# Redesigning a nanobody against ribosome-binding factor A

The starting design is a 120-residue nanobody that sits across helix, strand and loop residues of ribosome-binding factor A from Spirochaetales, using all three complementarity-determining regions (CDRs) and part of its framework.

Target sequence: MGNFRLQKVEHQITQIVSELILKGEIKDHRVNSMLSISAVEVSRDLAYARIHISAFLKDRELGEAVEGLNSAAGFIQRQLGKRMRTRNTPKLTFVRDDGISKGFEVTQKLKELNVQQQEPGEDDPSGSDSHT

Starting nanobody: QVQLQESGGGLVQAGGSLRLSCAASGRGVIILTMAWFRQTPGKEREFVAAINEVLGDTLYADSVKGRLTISRGNAKNTVSLQMNVLKPDDTAVYYCAAAALEGPGTPYYWGQGTQVTVSS

Predicted starting complex, target first:
């Protein structure tokens, strides 16, 4: 019941905030257009949302970017209110997510173990690891 | 699900050039940002360059400014890395990465990597 409604709201928040970031609409020098949203968690009453931010950047710059996003949270909330057509717009908190760095480290270790048993190839487009 | 396929790696003499390419494929997803990383065995992964697929904005690591250029490719969801004036220190496995809009987040996808070796 509430699960689909919350997921839909989380998708809308992801889409709208991603658009604001990608189009450079957030006016804070610490916020750049390369930031990504790794997760959105919305409370059941839609009063609060926690937005996890990651980037293809150094940890220091990610921390500064999150501070910039939190400084702009009121503006971002207003933009959400205009675009979501809901009476209640959640208050936003942005938190850093180190998932890019952590995910890459795990993948690299697994790849290193596999390479020890195989000759490295440039590409393998016919490989069994392909998805689509 | 998004798959990334790198190409263009190889062996090159110092001072030479290479062009890496990466194509992202997947149904029902929008690619937001693509990037290149590189890694030498025993060292941490190093960011090289990123491009915003919407505005075309680019970002470079300080260590590669002026020598490496990221650009959108001719095909949809394709990025390339033009590598000029290559140095032995540029020897690494180069990984393509993408952030894709998918559900309530923008998950990251990684390629398998392509080896670049710069001989002196």
């Amino acid at each position: 019941m509430g699960n689909f409604r919350l997921q839909k709201v989380e998708h809308q928040i992801t889409q709208i905030v991603s658009e604001l970031i990608l189009k450079g609409e957030i006016k804070d020098h610490r916020v750049n257009s390369m930031l990504s949203i790794s997760a959105v968690e919305v409370s059941r009453d839609l009063a609060y949302a926690r937005i996890h931010i990651s980037a293809f950047l150094k940890d220091r710059e990610l921390g500064e970017a999150v501070e910039g996003l939190n400084s702009a949270a009121g503006f971002i909330q207003r933009q959400l209110g205009k675009r979501m057509r809901t009476r209640n717009t959640p208050k936003l908190t942005f938190v850093r997510d180190d998932g890019i760095s952590k995910g890459f480290e795990v993948t690299q270790k697994l790849k290193e173990l596999n390479v020890q048993q195989q000759e490295p190839g440039e590409d393998d487009p016919s490989g069994s690891d392909s998805h689509t | 699900q998004v798959q990334l396929q790198e190409s263009g790696g190889g062996l090159v003499q110092a001072g030479g050039s290479l062009r890496l390419s990466c194509a992202a494929s997947g149904r029902g997803v929008i690619i937001l940002t693509m990037a290149w990383f590189r890694q030498t065995p025993g060292k941490e992964r190093e960011f090289v360059a990123a491009i915003n697929e919407v505005l075309g904005d680019t970002l470079y690591a300080d260590s590669v400014k002026g020598r490496l250029t990221i650009s959108r490719g001719n095909a949809k969801n394709t990025v390339s890395l033009q590598m000029n004036v290559l140095k032995p220190d540029d020897t690494a496995v180069y990984y393509c990465a993408a952030a894709a809009l998918e559900g309530p987040g923008t998950p990251y996808y990684w390629g398998q990597g392509t080896q670049v070796t710069v001989s002196s």

All structures and effects described here are computed predictions of the interface, not measurements. Numbering is sequential along each chain rather than by an antibody scheme, and residues belong to the nanobody unless labelled as the target's.

T33, A35, F37, F47, A97, A99 and Y108 surround the ring of target F56. In CDR2, N52 and D57 hydrogen-bond to target S33, while V54 and L55 cover target L22. In CDR3, T106 pairs its backbone with that of target I37, and P104 reaches target H11 and T14.

## D57N

D57N in CDR2 is predicted to impair binding. The aspartate hydrogen-bonds to target S33, and a neutral amide may be a weaker partner for that hydroxyl. The candidate cannot be placed reliably on the target, so its own contacts are unknown.

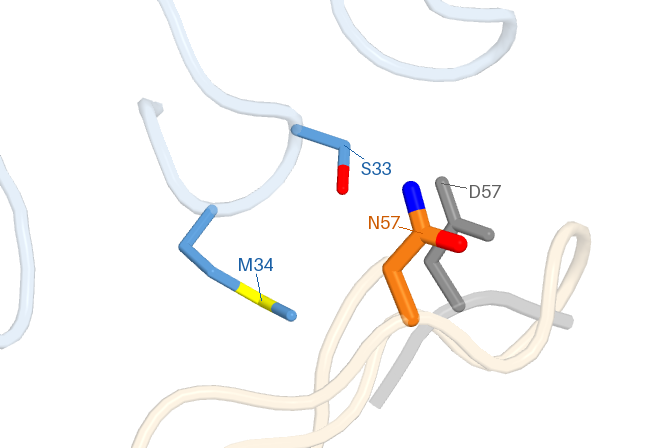
D57N beside target S33 and M34, with the old side chain gray, the new one orange and target residues blue. These views use one predicted model apiece and draw its polar contacts as dashes; a bond that most other predictions lack is treated as absent in the text.

## I51Y

With I51Y, predicted affinity is lower. I51 only grazes target M34, so the larger tyrosine may disturb CDR2 itself, although no dependable model of the complex confirms this.

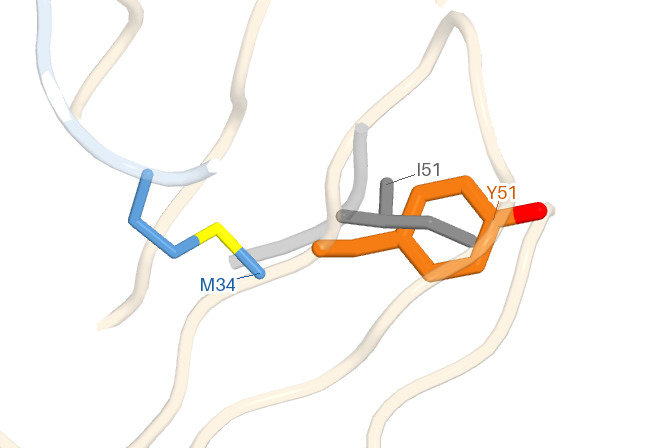
I51Y near target M34.

## I51S, N52S and A98G

The candidate carrying I51S, N52S and A98G is predicted to bind far worse. I51 and A98 hardly meet the target, but N52 hydrogen-bonds to target S33 and the backbone of target L22. Serine may be too short to bridge them, though the new arrangement is uncertain and no mutation is isolated.

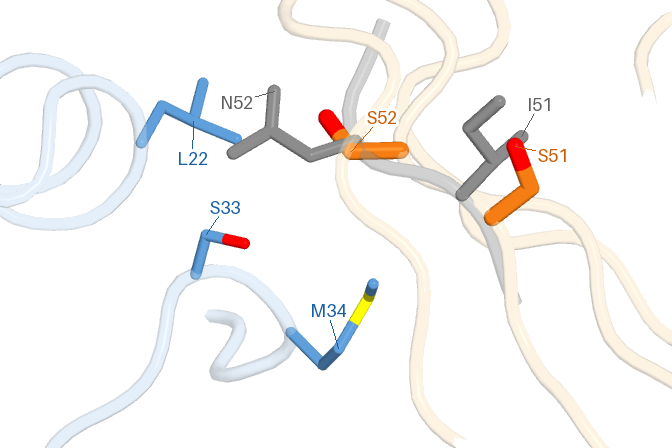
N52S and I51S with target L22, S33 and M34.

## L32F, I51L and L59I

Together, L32F, I51L and L59I are predicted to destabilize the complex. In the current lead, L32 rests on target L22, and L59 on target M34 and L57. All three replacements stay hydrophobic, which suggests a problem of shape, but the candidate's placement is too doubtful to locate it.

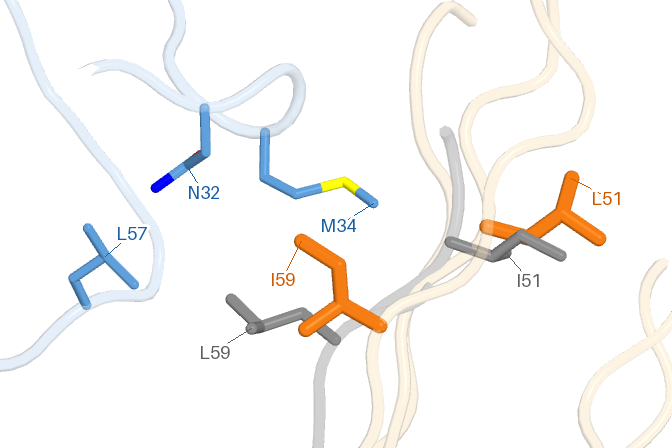
L59I and I51L near target N32, M34 and L57.

## T58Y, L101G and Y108H

Predicted affinity is much lower with T58Y, L101G and Y108H. T58 and L101 are marginal contacts, whereas Y108 hydrogen-bonds to target S36 and S54 and lies against target F56 and I100. The smaller histidine may fill that space poorly, and glycine may loosen CDR3. No trustworthy pose tests either idea.

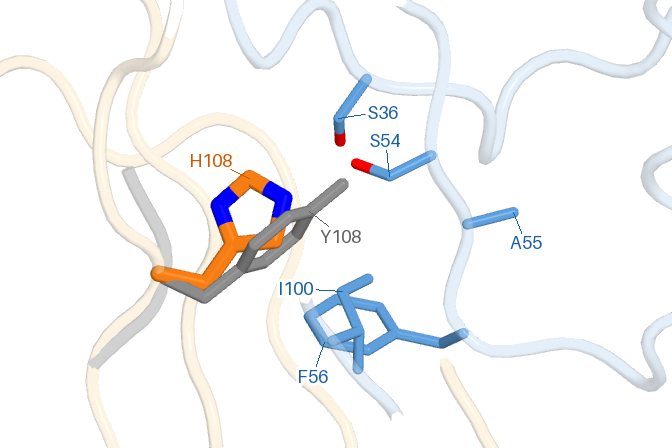
Y108H, with the candidate laid onto the earlier design's pose, among target S36, S54, F56 and I100.

## A35D, A97D and P104L

Combining A35D, A97D and P104L is predicted to be very harmful. Both alanines line the pocket for target F56, where burying carboxylates would probably be costly. P104L may also contribute, and the new contacts remain unresolved.

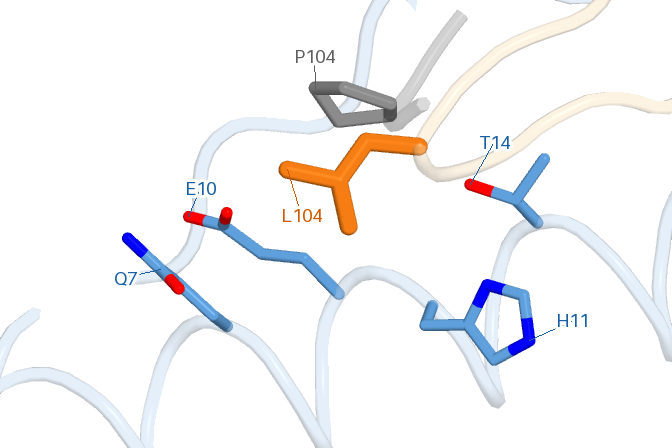
P104L near target Q7, E10, H11 and T14.

## A98V and Y108H

The pair A98V and Y108H is predicted to bind worse. A98 only brushes target F56, so losing the well-connected tyrosine is again a plausible cause, though the complex is not modelled with confidence.

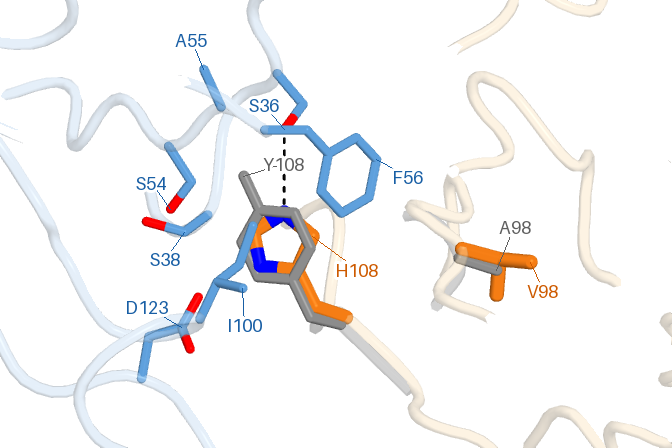
Y108H and A98V with target S36, S54, F56 and I100.

## N52I and P104V

N52I with P104V is predicted to destabilize the complex greatly. Isoleucine cannot make the side-chain hydrogen bonds of N52, and valine replaces a proline that meets the target helix. With no reliable pose, their shares are unclear. The starting design remains the current lead.

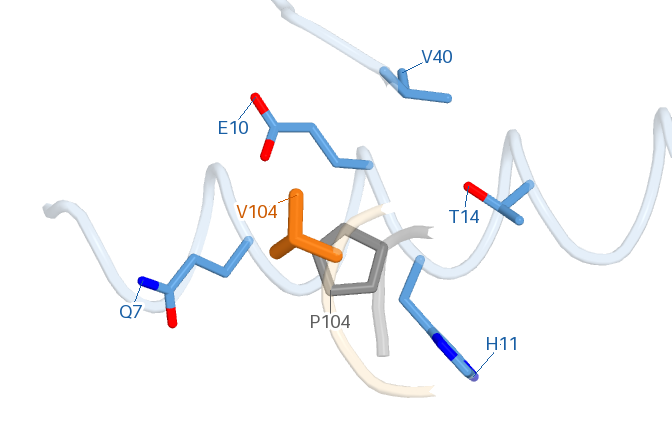
P104V near target H11, T14 and V40.

## G103I, P104A and P107K

The combination of G103I, P104A and P107K is predicted to improve binding greatly, and it becomes the current lead. Where G103 only skimmed the helix, I103 lies against target H11 and makes a backbone hydrogen bond to target Q15. A104 gives up the proline's firm contacts with target H11 and T14, L59 leaves target L57, and position 107 has no lasting contact before or after.

Removing two prolines may let CDR3 settle differently while isoleucine adds nonpolar surface, but no single mutation can take the credit.

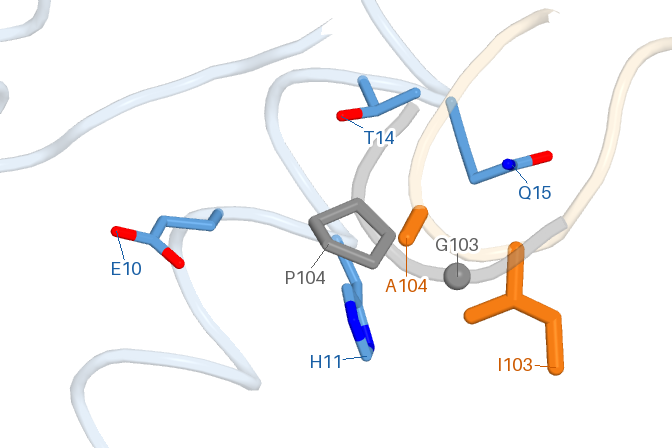
P104A and G103I beside target E10, H11, T14 and Q15.

## A97L and A98Y

Adding A97L and A98Y lowers predicted affinity. L97 still touches target F56, but Y98 finds no steady partner and Y108 loses its contact with that ring. The larger side chains may crowd the pocket, outweighing contacts gained at target L22 and K23.

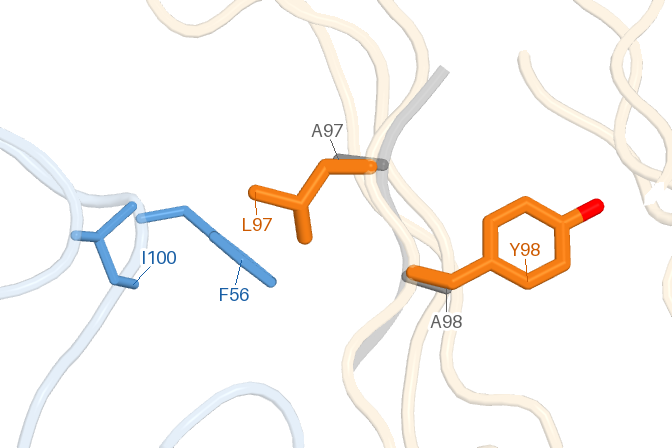
A97L and A98Y near target F56 and I100.

## L32E

L32E in CDR1 is predicted to be helpful and is carried forward. In the current lead, the leucine merely brushes target S36. Glutamate hydrogen-bonds to that serine and also rests against target L22, so a polar tip on a short nonpolar stem appears to suit this mixed surface. Elsewhere, L55 gains contact with target K23, and Y108 bonds to the backbone of target A55.

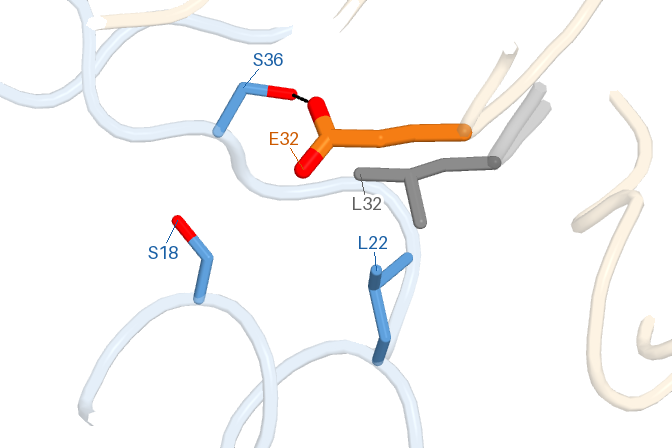
L32E with target S18, L22 and S36.

## L101K

L101K is predicted to impair binding severely. The leucine now sits against target S18, whereas lysine holds no steady contact. E32 and V54 also lose target L22, and N52 loses a hydrogen bond to target S33, suggesting that the leucine helps seat the other loops.

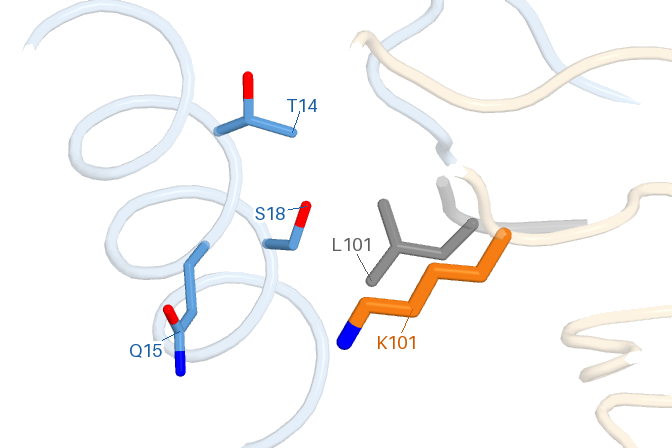
L101K near target T14, Q15 and S18.

## E102T

E102T is predicted to be harmless but offers no clear gain, so E102 stays. Both residues hydrogen-bond to target Q15 through their backbone, which probably explains why the side chain matters little.

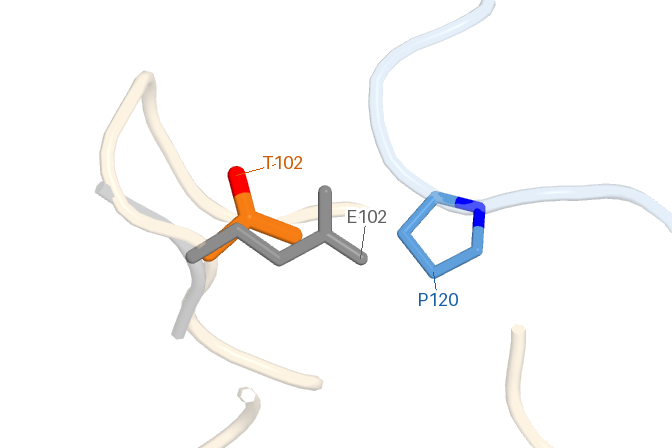
E102T with target P120.

## A104G and Y108H

With A104G and Y108H, predicted affinity is far lower. Histidine keeps a hydrogen bond to target S54 and contact with target F56 and I100, but loses the tyrosine's bonds to the backbone of target S54 and A55. L101, E102 and I103 also lose contacts with the target helix, perhaps because glycine makes the loop more flexible. Either mutation could be responsible.

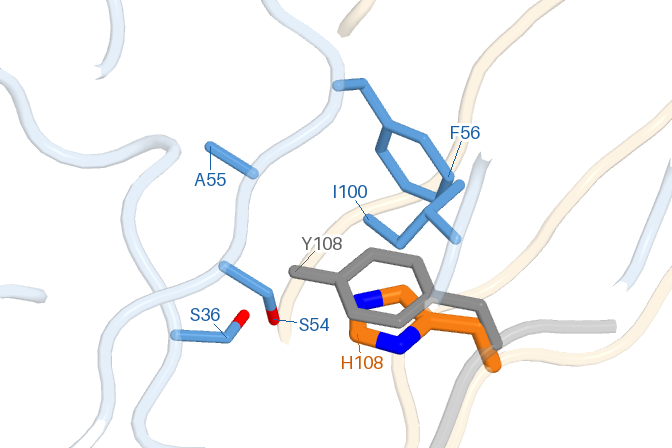
Y108H among target S36, S54, A55, F56 and I100.

## A104H

On its own, A104H is predicted to destabilize the complex. Both residues touch the target only lightly, yet L101 loses target S18, and E102 and I103 lose their backbone bonds to target Q15. Position 104 therefore seems to act through loop shape.

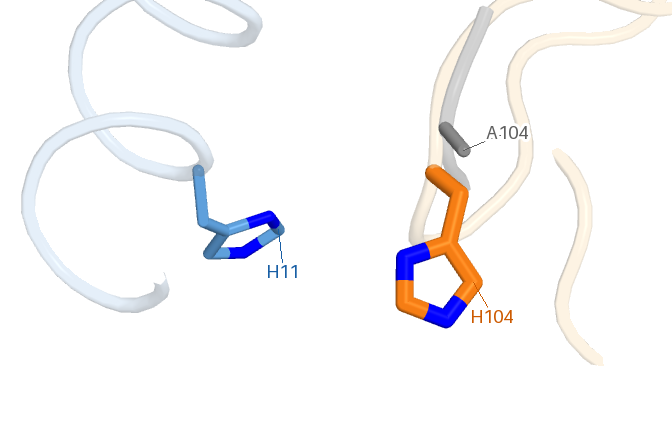
A104H beside target H11.

## E53M and G105A

The candidate with E53M and G105A is predicted to bind better and becomes the current lead. A105 settles against target S38, which glycine only skimmed, while position 53 makes no steady contact in either form. A104 gains a backbone hydrogen bond to target T14, and F47 reaches target L57. In exchange, R45 and Y95 leave target F104, and Y108 loses its bond to the backbone of target S54.

The added methyl group is the more direct explanation, but an indirect effect of M53 cannot be excluded.

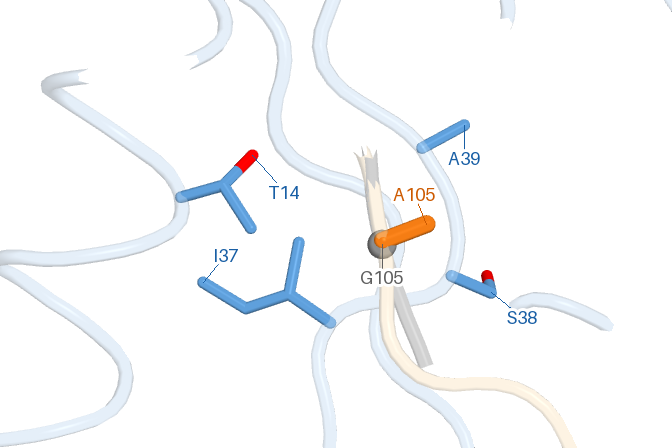
G105A with target T14, I37, S38 and A39.

## The resulting design

The best design carries L32E, E53M, G103I, P104A, G105A and P107K, and its predicted affinity is far higher than that of the start.

Final nanobody: QVQLQESGGGLVQAGGSLRLSCAASGRGVIIETMAWFRQTPGKEREFVAAINMVLGDTLYADSVKGRLTISRGNAKNTVSLQMNVLKPDDTAVYYCAAAALEIAATKYYWGQGTQVTVSS

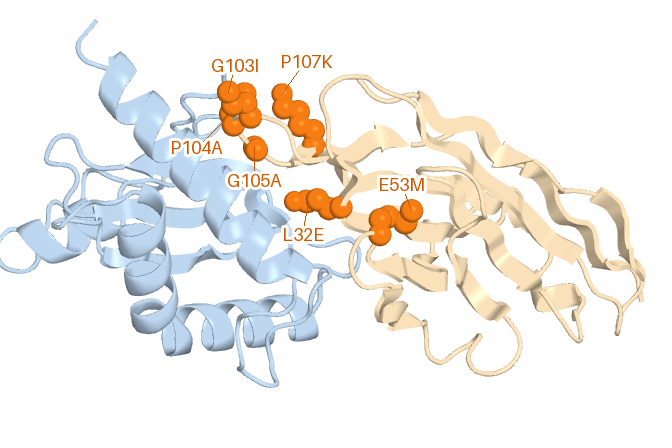
The final complex, with the target pale blue, the nanobody pale orange and side chains that differ from the start as orange spheres.

## What this target wants from a binder

The predictions favor an uncharged pocket around target F56, with small residues at 35 and 97, the aromatic walls F37 and F47, and tyrosine at 108 for both packing and hydrogen bonding. Around target L22, S33 and S36, they favor the polar partners E32, N52 and D57 beside nonpolar CDR2 residues.

Along the target helix and strand, they favor hydrophobic L101 and I103 followed by alanines at 104 and 105, in a loop whose backbone bonds to target T14, Q15 and I37. Position 102 tolerates threonine as well as glutamate.

Single mutations argue against tyrosine at 51, asparagine at 57, lysine at 101 and histidine at 104. Combined mutations argue, less directly, against charge or bulk in the pocket for target F56, replacing N52, and histidine at 108.